Substitutions in a nanobody against a FeoA domain protein

The target is a FeoA domain protein from Candidatus Methanollivieraceae.

Target sequence: MTSLNDVEPETTMIVDRIEGDIVIKANLNMVGIFEGVELTVVDTMAPPSKRELYVTTKIGEELVTIGRGLAGKILVS

Starting nanobody, numbered sequentially along the chain: QVQLQESGGGLVQAGGSLRLSCAASGNISIISYMGWYRQAPGKEREFVAAIVIFDPIDYADSVKGRFTISRDNAKNTVYLQMNSLKPEDTAVYYCASEAERYWGQGTQVTVSS

Predicted structure:
């Protein structure tokens, strides 16, 4: 089990746990991120400085970009 | 597929203002990222501003205090309000979404002295 932040691009993972309060979980649920969902990290952002700030995932046919602060609360395997 | 269309560019005198729009259409549930970029002739494309769902708004240092990004979720549109424009702001402005996988065709901004 690892943080979403540490997942290499083009890797498909399953969300095991979301850390944080009910507001954090509700916000992530609104964009399709919840326990048991399958997501694939996609290659992110040029310029390189923005890759440090954000991660983009594919869930089904949708792309979702979130800040790495939130991504660090998403544990996957 | 997401399609992005910029508008609102033009010629403006230094010290003036412009408001750019980036309208998103196509197969969209939620726009989680929208960024503005610009490219002057002979220079590399540079970041200007971004709005990211659940995160603080991000600005390049060169535009802080002068430019404001905002969104209208009902219209799937993001705006860039550009105030106190300088000749060095002259560039083609592009919007991009979702890890820069989708780009608009650009809108020209020319700031004359």
């Amino acid at each position: 089990m690892t943080s979403l932040n540490d997942v290499e691009p083009e890797t498909t993972m399953i969300v095991d746990r979301i850390e944080g309060d009910i507001v954090i979980k509700a916000n992530l649920n609104m964009v399709g991120i919840f326990e048991g969902v399958e997501l694939t990290v996609v290659d992110t952002m040029a310029p390189p400085s923005k890759r440090e700030l954000y991660v983009t995932t594919k869930i089904g046919e949708e792309l979702v970009t979130i800040g790495r602060g939130l991504a660090g609360k998403i544990l996957v395997s | 597929q997401v399609q992005l269309q910029e508008s609102g560019g033009g010629l403006v005198q230094a010290g003036g203002s412009l408001r750019l729009s980036c309208a998103a259409s196509g197969n969209i549930s939620i726009i989680s990222y929208m960024g503005w970029y610009r490219q002057a002739p002979g220079k590399e494309r540079e970041f200007v501003a971004a709005i990211v769902i659940f995160d603080p708004i991000d600005y390049a240092d060169s535009v802080k205090g002068r430019f404001t990004i905002s969104r209208d979720n009902a219209k799937n549109t993001v705006y860039l309000q550009m105030n106190s424009l300088k000749p060095e702001d002259t560039a083609v402005y592009y919007c991009a979404s979702e890890a820069e996988r989708y780009w608009g065709q650009g809108t020209q901004v020319t700031v004359s002295s």

All structures and binding effects here are computed, and however plausible, none has been measured.

Trial 1. Y33F/I53S changes the starting design in CDR1 and CDR2. Tyr33 lies against target Met45, Tyr54 and Thr65, while Ile53 grazes target Val31, Thr65 and Ile66. The variant is predicted to bind far worse than this parent. It has no reliable modelled pose, so its contacts are unknown. Losing either the tyrosine hydroxyl or the nonpolar bulk of isoleucine could be responsible.

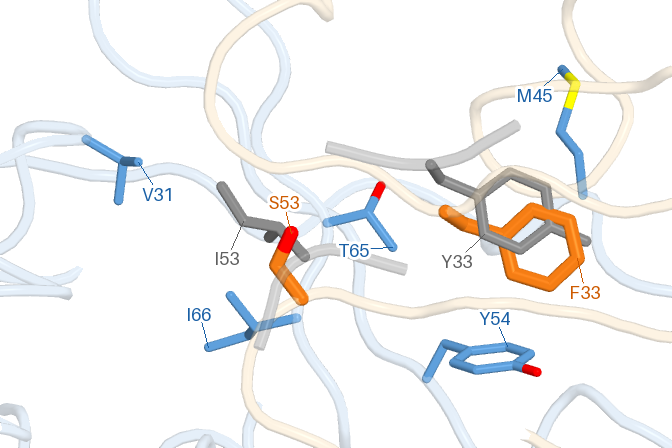
Y33F/I53S near target Val31, Met45, Tyr54, Thr65 and Ile66, with old side chains gray, new ones orange and target residues blue. Throughout, dashed lines are the polar contacts of just the one model drawn; the text counts only contacts that most of the models share.

Trial 2. V52S/F54H/R101Y alters CDR2 and CDR3. Val52 touches target Tyr54, Phe54 covers target Asn27, Met30, Val31 and Leu70, and Arg101 rests on target Val42 and Leu63. With these substitutions, the parent is expected to remain the better binder. The variant cannot be placed confidently. Both CDR2 changes bring polar groups to largely hydrophobic contacts, a plausible cost, though R101Y may contribute.

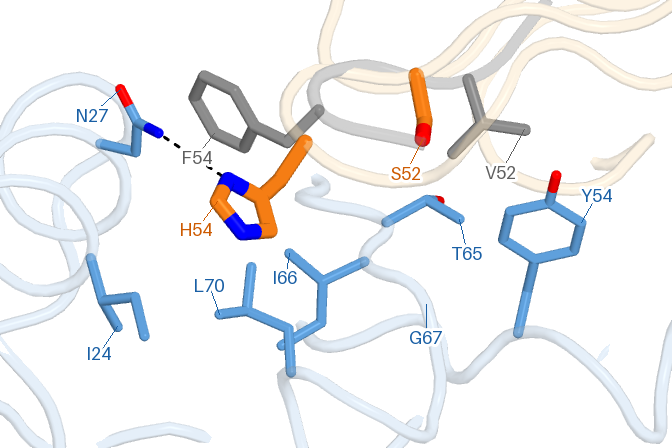
V52S and F54H near target Ile24, Asn27, Tyr54 and Leu70.

Trial 3. V52T/E100N replaces Val52, beside target Tyr54, and Glu100 in CDR3, which contacts target Met45 and Ala46 and hydrogen-bonds to the Ala46 backbone. With this pair, the binder is predicted to grip the target worse. Its pose is uncertain. Threonine keeps valine's shape but trades a methyl for a hydroxyl, and asparagine is shorter than glutamate and uncharged; either might weaken a contact.

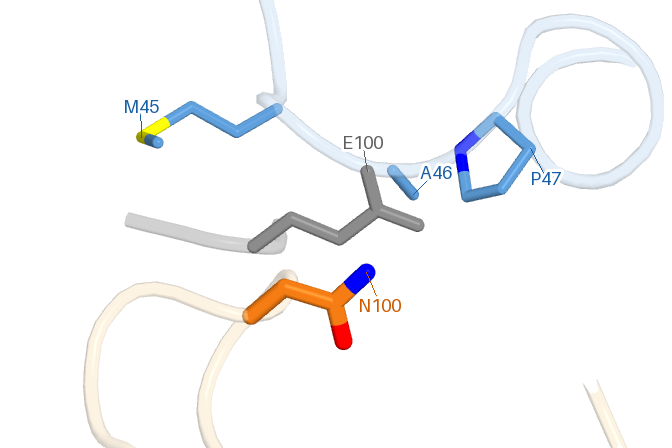
E100N near target Met45, Ala46 and Pro47.

Trial 4. V52R changes only the valine that meets the ring of target Tyr54. Carrying arginine, the binder is expected to bind far less readily. No dependable pose emerges. A long, charged side chain probably cannot fit here, and together with the serine and threonine variants this suggests a site suited to something compact and nonpolar.

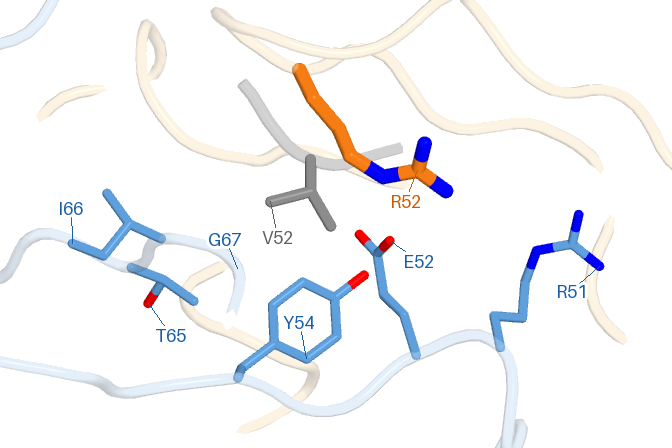
V52R near target Arg51, Glu52, Tyr54, Thr65 and Ile66.

Trial 5. F54S removes the CDR2 ring that lies across helical target residues Asn27, Met30, Val31 and Leu70. Introducing it lowers predicted binding. The variant's position on the target is unresolved. Serine is small and polar, so it probably leaves this mostly hydrophobic patch uncovered.

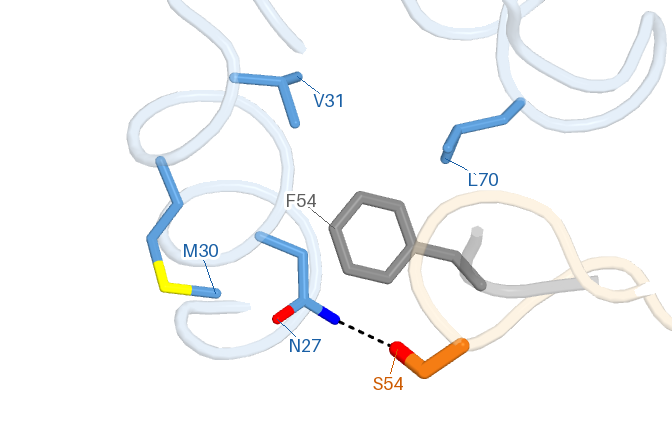
F54S near target Asn27, Met30, Val31 and Leu70.

Trial 6. F54Y/D55N/E98D changes that same ring along with Asp55, which brushes target Tyr54 and Gly67, and Glu98 in CDR3, which touches target Leu63 and hydrogen-bonds to Thr65. Prediction places the variant below the parent. There is no trustworthy pose to inspect. Each change is conservative, but a hydroxyl may sit poorly on the hydrophobic patch, and aspartate may not reach as far as glutamate.

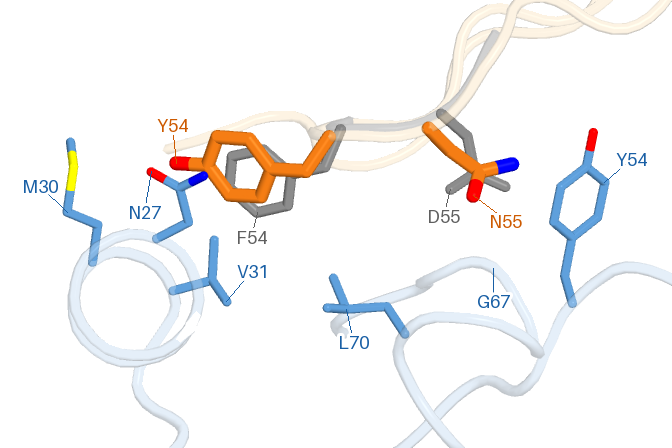
F54Y and D55N near target Asn27, Met30, Val31, Tyr54, Gly67 and Leu70.

Trial 7. F54L/D55G replaces Phe54, on the target's helical patch, and Asp55, with its light contact to target Tyr54 and Gly67. The variant is predicted to bind far better and becomes the parent. The pose shifts: Leu54 meets target Ile24, Asn27 and Leu70, Ile53 settles against target Asn27 and Val31, and Val52 gains target Thr65. Ser32 loses its packing with target Val64 and Thr65, and Asp58 its hydrogen bond to target Tyr54. An aliphatic side chain and a flexible glycine may together let CDR2 seat better, but their shares cannot be separated.

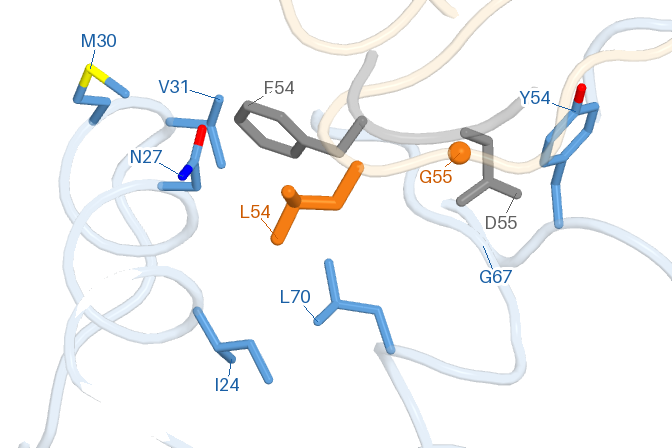
F54L/D55G near target Ile24, Asn27, Met30, Val31, Gly67 and Leu70.

Trial 8. S32D/L54K puts charges at two contacts. Ser32 in CDR1 touches target Val31 and hydrogen-bonds to the Thr65 backbone, while Leu54 sits among target Ile24, Asn27 and Leu70. If both go ahead, the parent is expected to be much the better binder. The modelled placement is unreliable. Burying a charge without a partner is costly, and that could apply at either site.

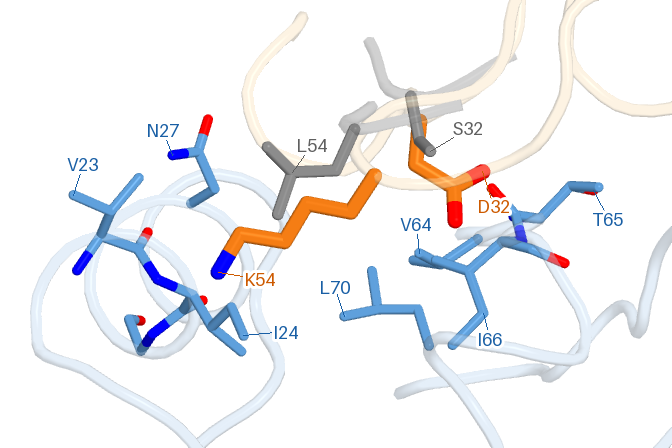
S32D/L54K laid onto the parent's pose, near target Ile24, Asn27, Val64, Thr65 and Leu70.

Trial 9. N27K/D58Y/A99F touches all three CDRs. The binder's Asn27 grazes target Glu62, Asp58 contacts target Lys50 and Leu53, and Ala99 lightly meets target Thr44, Ala46 and Leu63. With these changes, the predicted grip is far weaker. Phe99 reaches target Thr44, Ala46, Lys50, Tyr54 and Thr65, and Tyr58 meets target Leu53 and Tyr54, but the pose moves. Pro56 loses its packing and backbone hydrogen bond with target Tyr54, and Glu98 ends up near the like-charged target Glu62. The added bulk may dislodge more useful contacts than it makes.

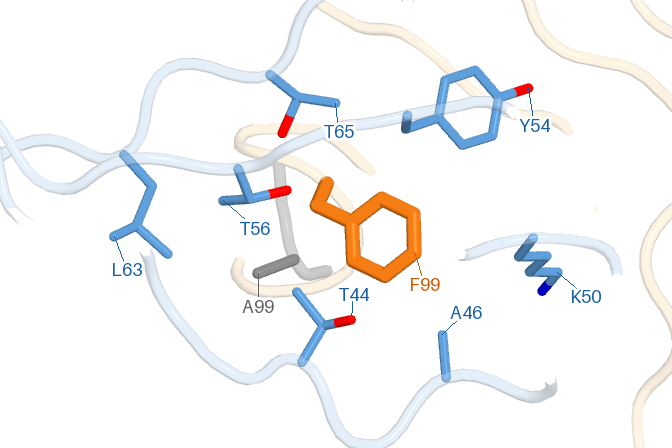
A99F near target Thr44, Ala46, Lys50, Tyr54 and Thr65.

Trial 10. I53M replaces the CDR2 isoleucine resting on target Asn27 and Val31. The binder is now predicted to bind less readily. Met53 keeps those partners and adds target Leu28, but neighboring Val52 loses target Thr65 and Ile66. The longer, unbranched side chain probably nudges the loop off the target's strand.

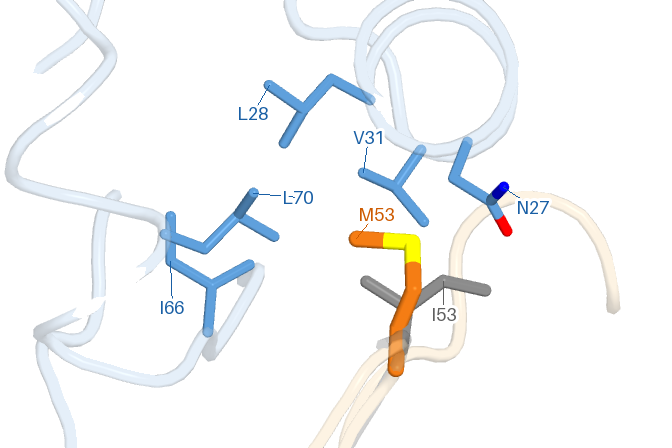
I53M near target Asn27, Leu28, Val31, Ile66 and Leu70.

Trial 11. S32W/D58M/E98Y replaces Ser32, bonded to the target's Thr65 backbone, Asp58, beside target Lys50 and Leu53, and Glu98, lying along target Leu63, Val64 and Thr65. Introducing the set sharply lowers expected binding. No convincing complex is found. Tryptophan may be too large for the serine's site, and methionine gives up a favorable charge near the lysine, but no single cause is isolated.

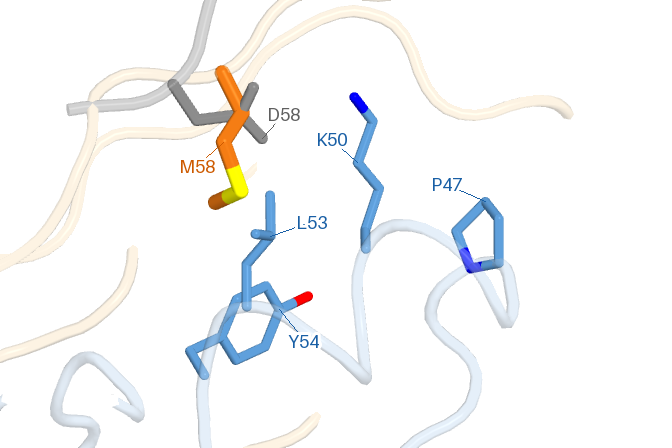
D58M near target Pro47, Lys50, Leu53 and Tyr54.

Trial 12. S29D/S32K/P56K changes Ser29, which has no lasting target contact, Ser32, against target Val31 and Thr65, and Pro56, which lies on target Leu53 and Tyr54 and bonds to Tyr54 through its backbone. The computed result falls far below the parent. The pose is again undetermined. Lysine may crowd position 32, and losing proline may loosen CDR2.

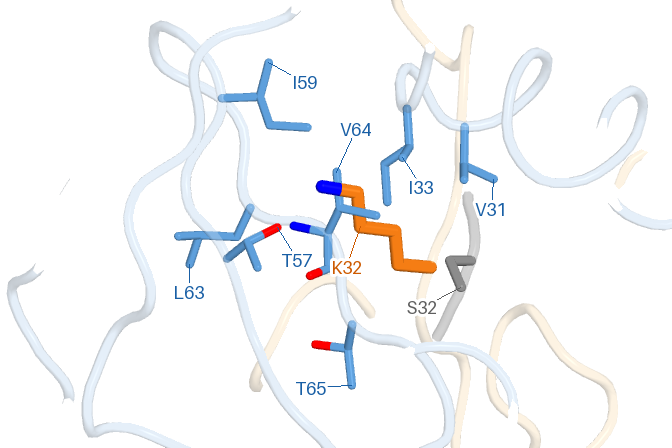
S32K laid onto the parent's pose, near target Val31, Ile33, Leu63, Val64 and Thr65.

Trial 13. S29H/L54M/E98Q changes the unengaged Ser29, Leu54 on target Ile24, Asn27 and Leu70, and Glu98 along target Leu63 to Thr65. The variant is predicted to bind better and is the new parent. His29 reaches target Val31 and Gly32, Met54 keeps leucine's partners, and Gln98 hydrogen-bonds to the target's Leu63 backbone. Ile30 gains a backbone-to-backbone hydrogen bond with target Met30, and Arg101 contacts target Leu63. The new CDR1 contacts and the removal of a negative charge near target Glu62 could both help.

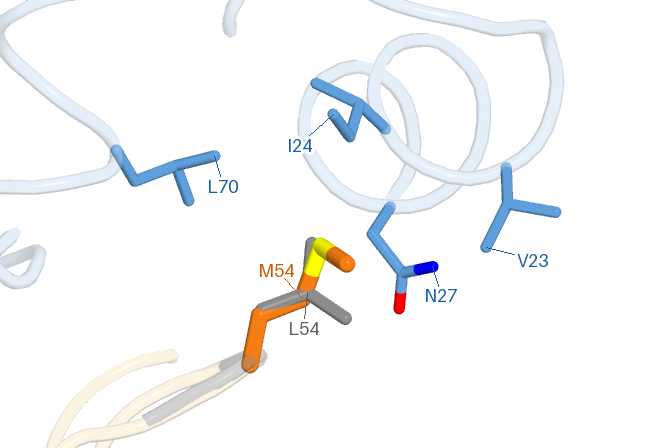
L54M near target Val23, Ile24, Asn27 and Leu70.

Trial 14. H29Y/S32N enlarges two CDR1 residues: His29, on target Val31 and Gly32, and Ser32, on target Val31 and the Thr65 backbone. With both in place, the parent is expected to stay the stronger binder. Tyr29 moves to target Met30, while Asn32 adds contact with target Val64 and bonds to the Leu63 and Thr65 backbones. However, the hydrogen bonds from Ile30 to target Met30 and from Gln98 to target Leu63 disappear. Asn32 may compete with Gln98 for the same stretch of backbone.

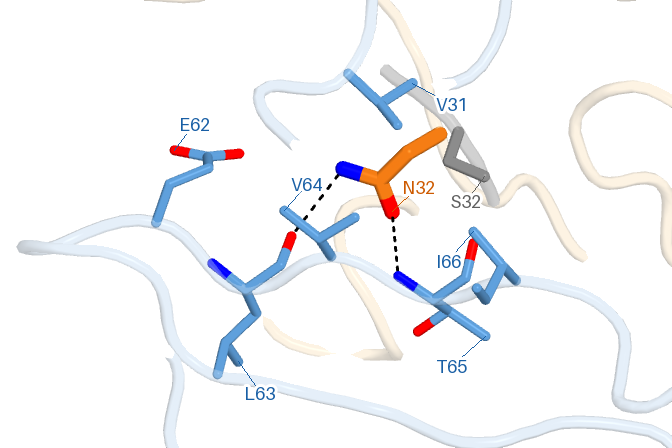
S32N near target Val31 and Glu62 through Ile66.

Trial 15. G55P/Y102I replaces Gly55, which skims target Gly67, and Tyr102 in CDR3, which has no persistent contact. With these, the modelled grip is far weaker. Neither new residue engages the target. Glu100 gains target Ala46, and Arg101 loses a hydrogen bond to the target's Glu61 backbone. These small changes hardly explain the drop; proline may forbid a CDR2 backbone shape that glycine allows.

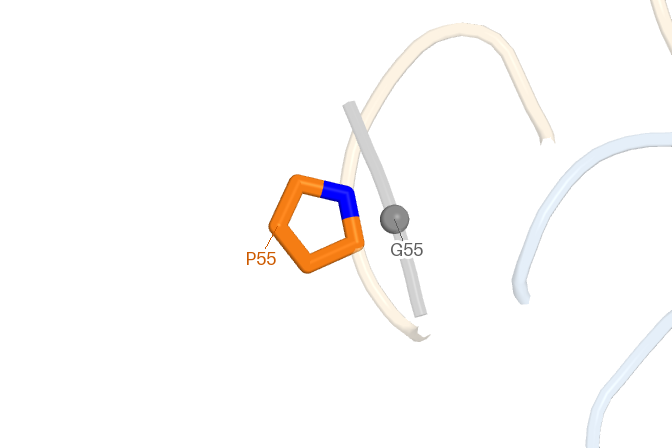
G55P, with no target residue close enough to be drawn.

Trial 16. S32I/I53T/A99L changes Ser32, at target Val31 and Thr65, Ile53, on target Asn27 and Val31, and Ala99, just reaching target Thr44 and Leu63. So modified, the binder is predicted to bind far less readily. It cannot be positioned with confidence. Isoleucine lacks serine's hydroxyl, threonine reduces nonpolar cover of target Val31, and leucine may crowd position 99; any of these could matter.

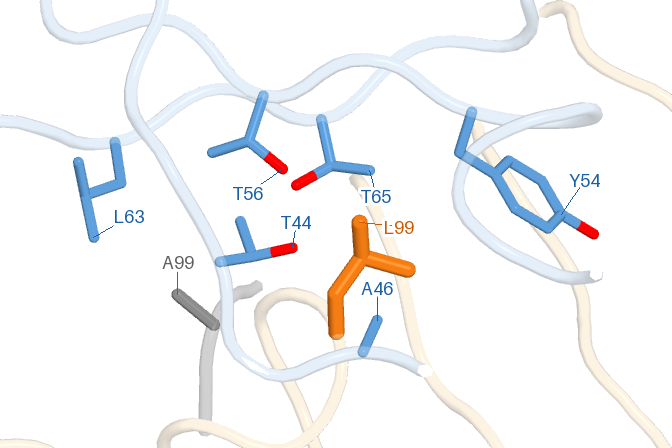
A99L near target Thr44, Ala46, Tyr54, Thr56, Leu63 and Thr65.

Trial 17. N27H/D58R/Y102Q replaces the binder's Asn27, lightly touching target Glu62, Asp58, against target Leu53, and the unengaged Tyr102. Introducing them lowers predicted binding. His27 and Gln102 add no contacts, while Arg58 brings its positive charge close to target Lys50. Val52 loses target Ile66, and Arg101 its bond to target Glu61. Repulsion from the lysine is a likely contributor.

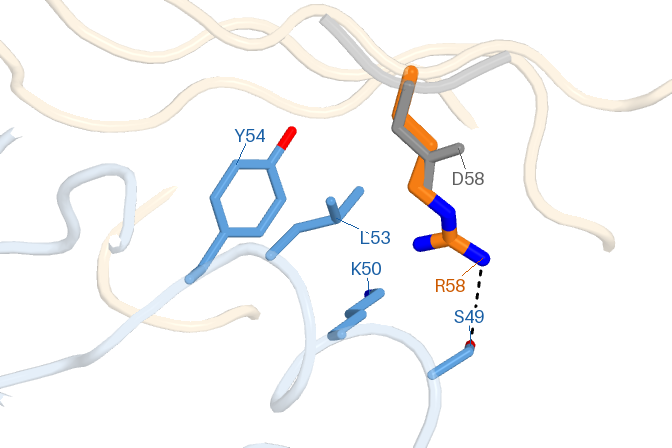
D58R near target Ser49, Lys50, Leu53 and Tyr54.

Trial 18. I31P replaces a CDR1 isoleucine that makes no sustained contact with the target. Prediction places it above the parent, and it is carried forward. Pro31 also stays clear of the target, but Ile28 now rests against target Glu62, and the backbones of Ile28 and His29 both hydrogen-bond to that glutamate. Proline probably holds the loop in a shape that presents these backbone groups.

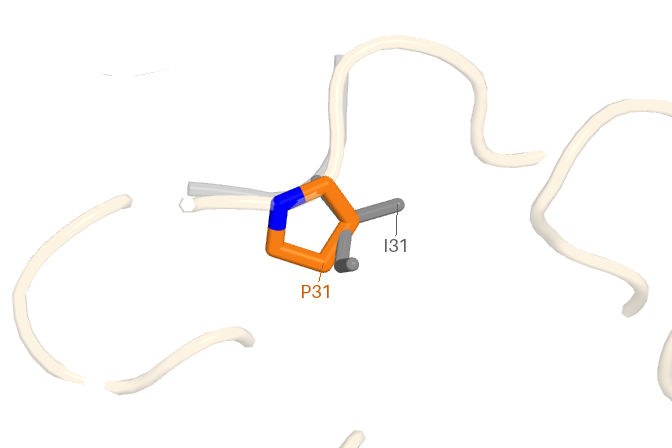
I31P, with no target residue near enough to be shown.

Trial 19. Y33W enlarges the CDR1 ring lying against target Met45, Tyr54 and Thr65. The variant is predicted to bind worse. Trp33 keeps target Thr65 but exchanges Met45 and Tyr54 for Pro47. Framework Phe47 loses target Lys50, Asp58 loses target Leu53, and Pro56 loses its backbone bond to target Tyr54. The larger ring seems to pry this side of the interface open.

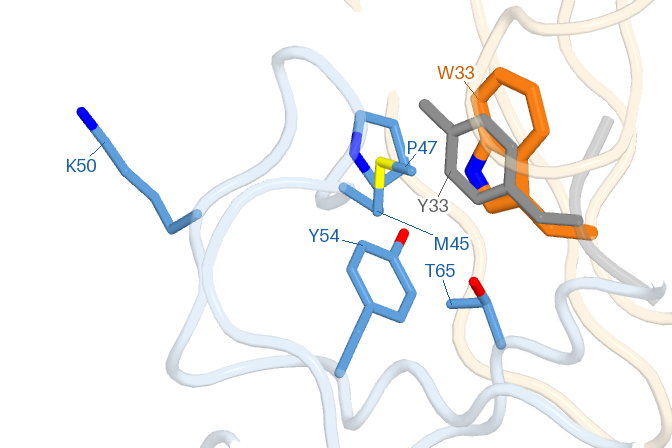
Y33W near target Met45, Pro47, Lys50, Tyr54 and Thr65.

The best design is the trial 18 variant, which carries S29H/I31P/F54M/D55G/E98Q relative to the start. It is predicted to bind far better than the starting nanobody, with a confidently modelled interface.

Final sequence: QVQLQESGGGLVQAGGSLRLSCAASGNIHIPSYMGWYRQAPGKEREFVAAIVIMGPIDYADSVKGRFTISRDNAKNTVYLQMNSLKPEDTAVYYCASQAERYWGQGTQVTVSS

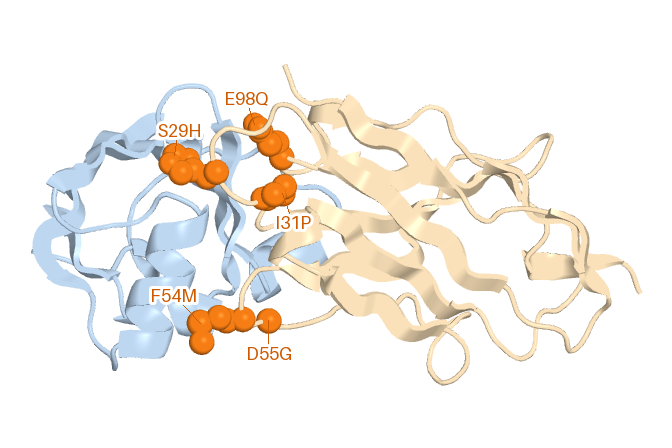
The whole final complex, with the target pale blue, the binder pale orange and side chains that differ from the start as orange spheres.

For this target, the predictions favor a nonpolar CDR2. Binder position 54 does best with leucine or methionine against target Ile24, Asn27 and Leu70, paired with glycine at 55. Compact Val52 and branched Ile53 cover target Tyr54, Thr65, Ile66, Asn27 and Val31. Pro56 and Tyr33 both hold target Tyr54, and Asp58 supplies a negative charge for a salt bridge with target Lys50.

In CDR1 and CDR3, the predictions favor well-placed hydrogen bonds. Small Ser32 bonds to the backbone of target Thr65, Ile30 to that of Met30, neutral Gln98 to that of Leu63 and Arg101 to that of Glu61. Ile28 and His29 engage target Glu62, apparently helped by Pro31 shaping the loop.

The predictions disfavor polar or charged side chains at binder positions 52 to 54, methionine at 53, tryptophan at 33, proline at 55, anything larger at 32 or 99, and loss of the acid at 58. Many of these appear only in combinations, so their individual effects are uncertain. Extra contacts from a bigger side chain are often offset by losses at its neighbors.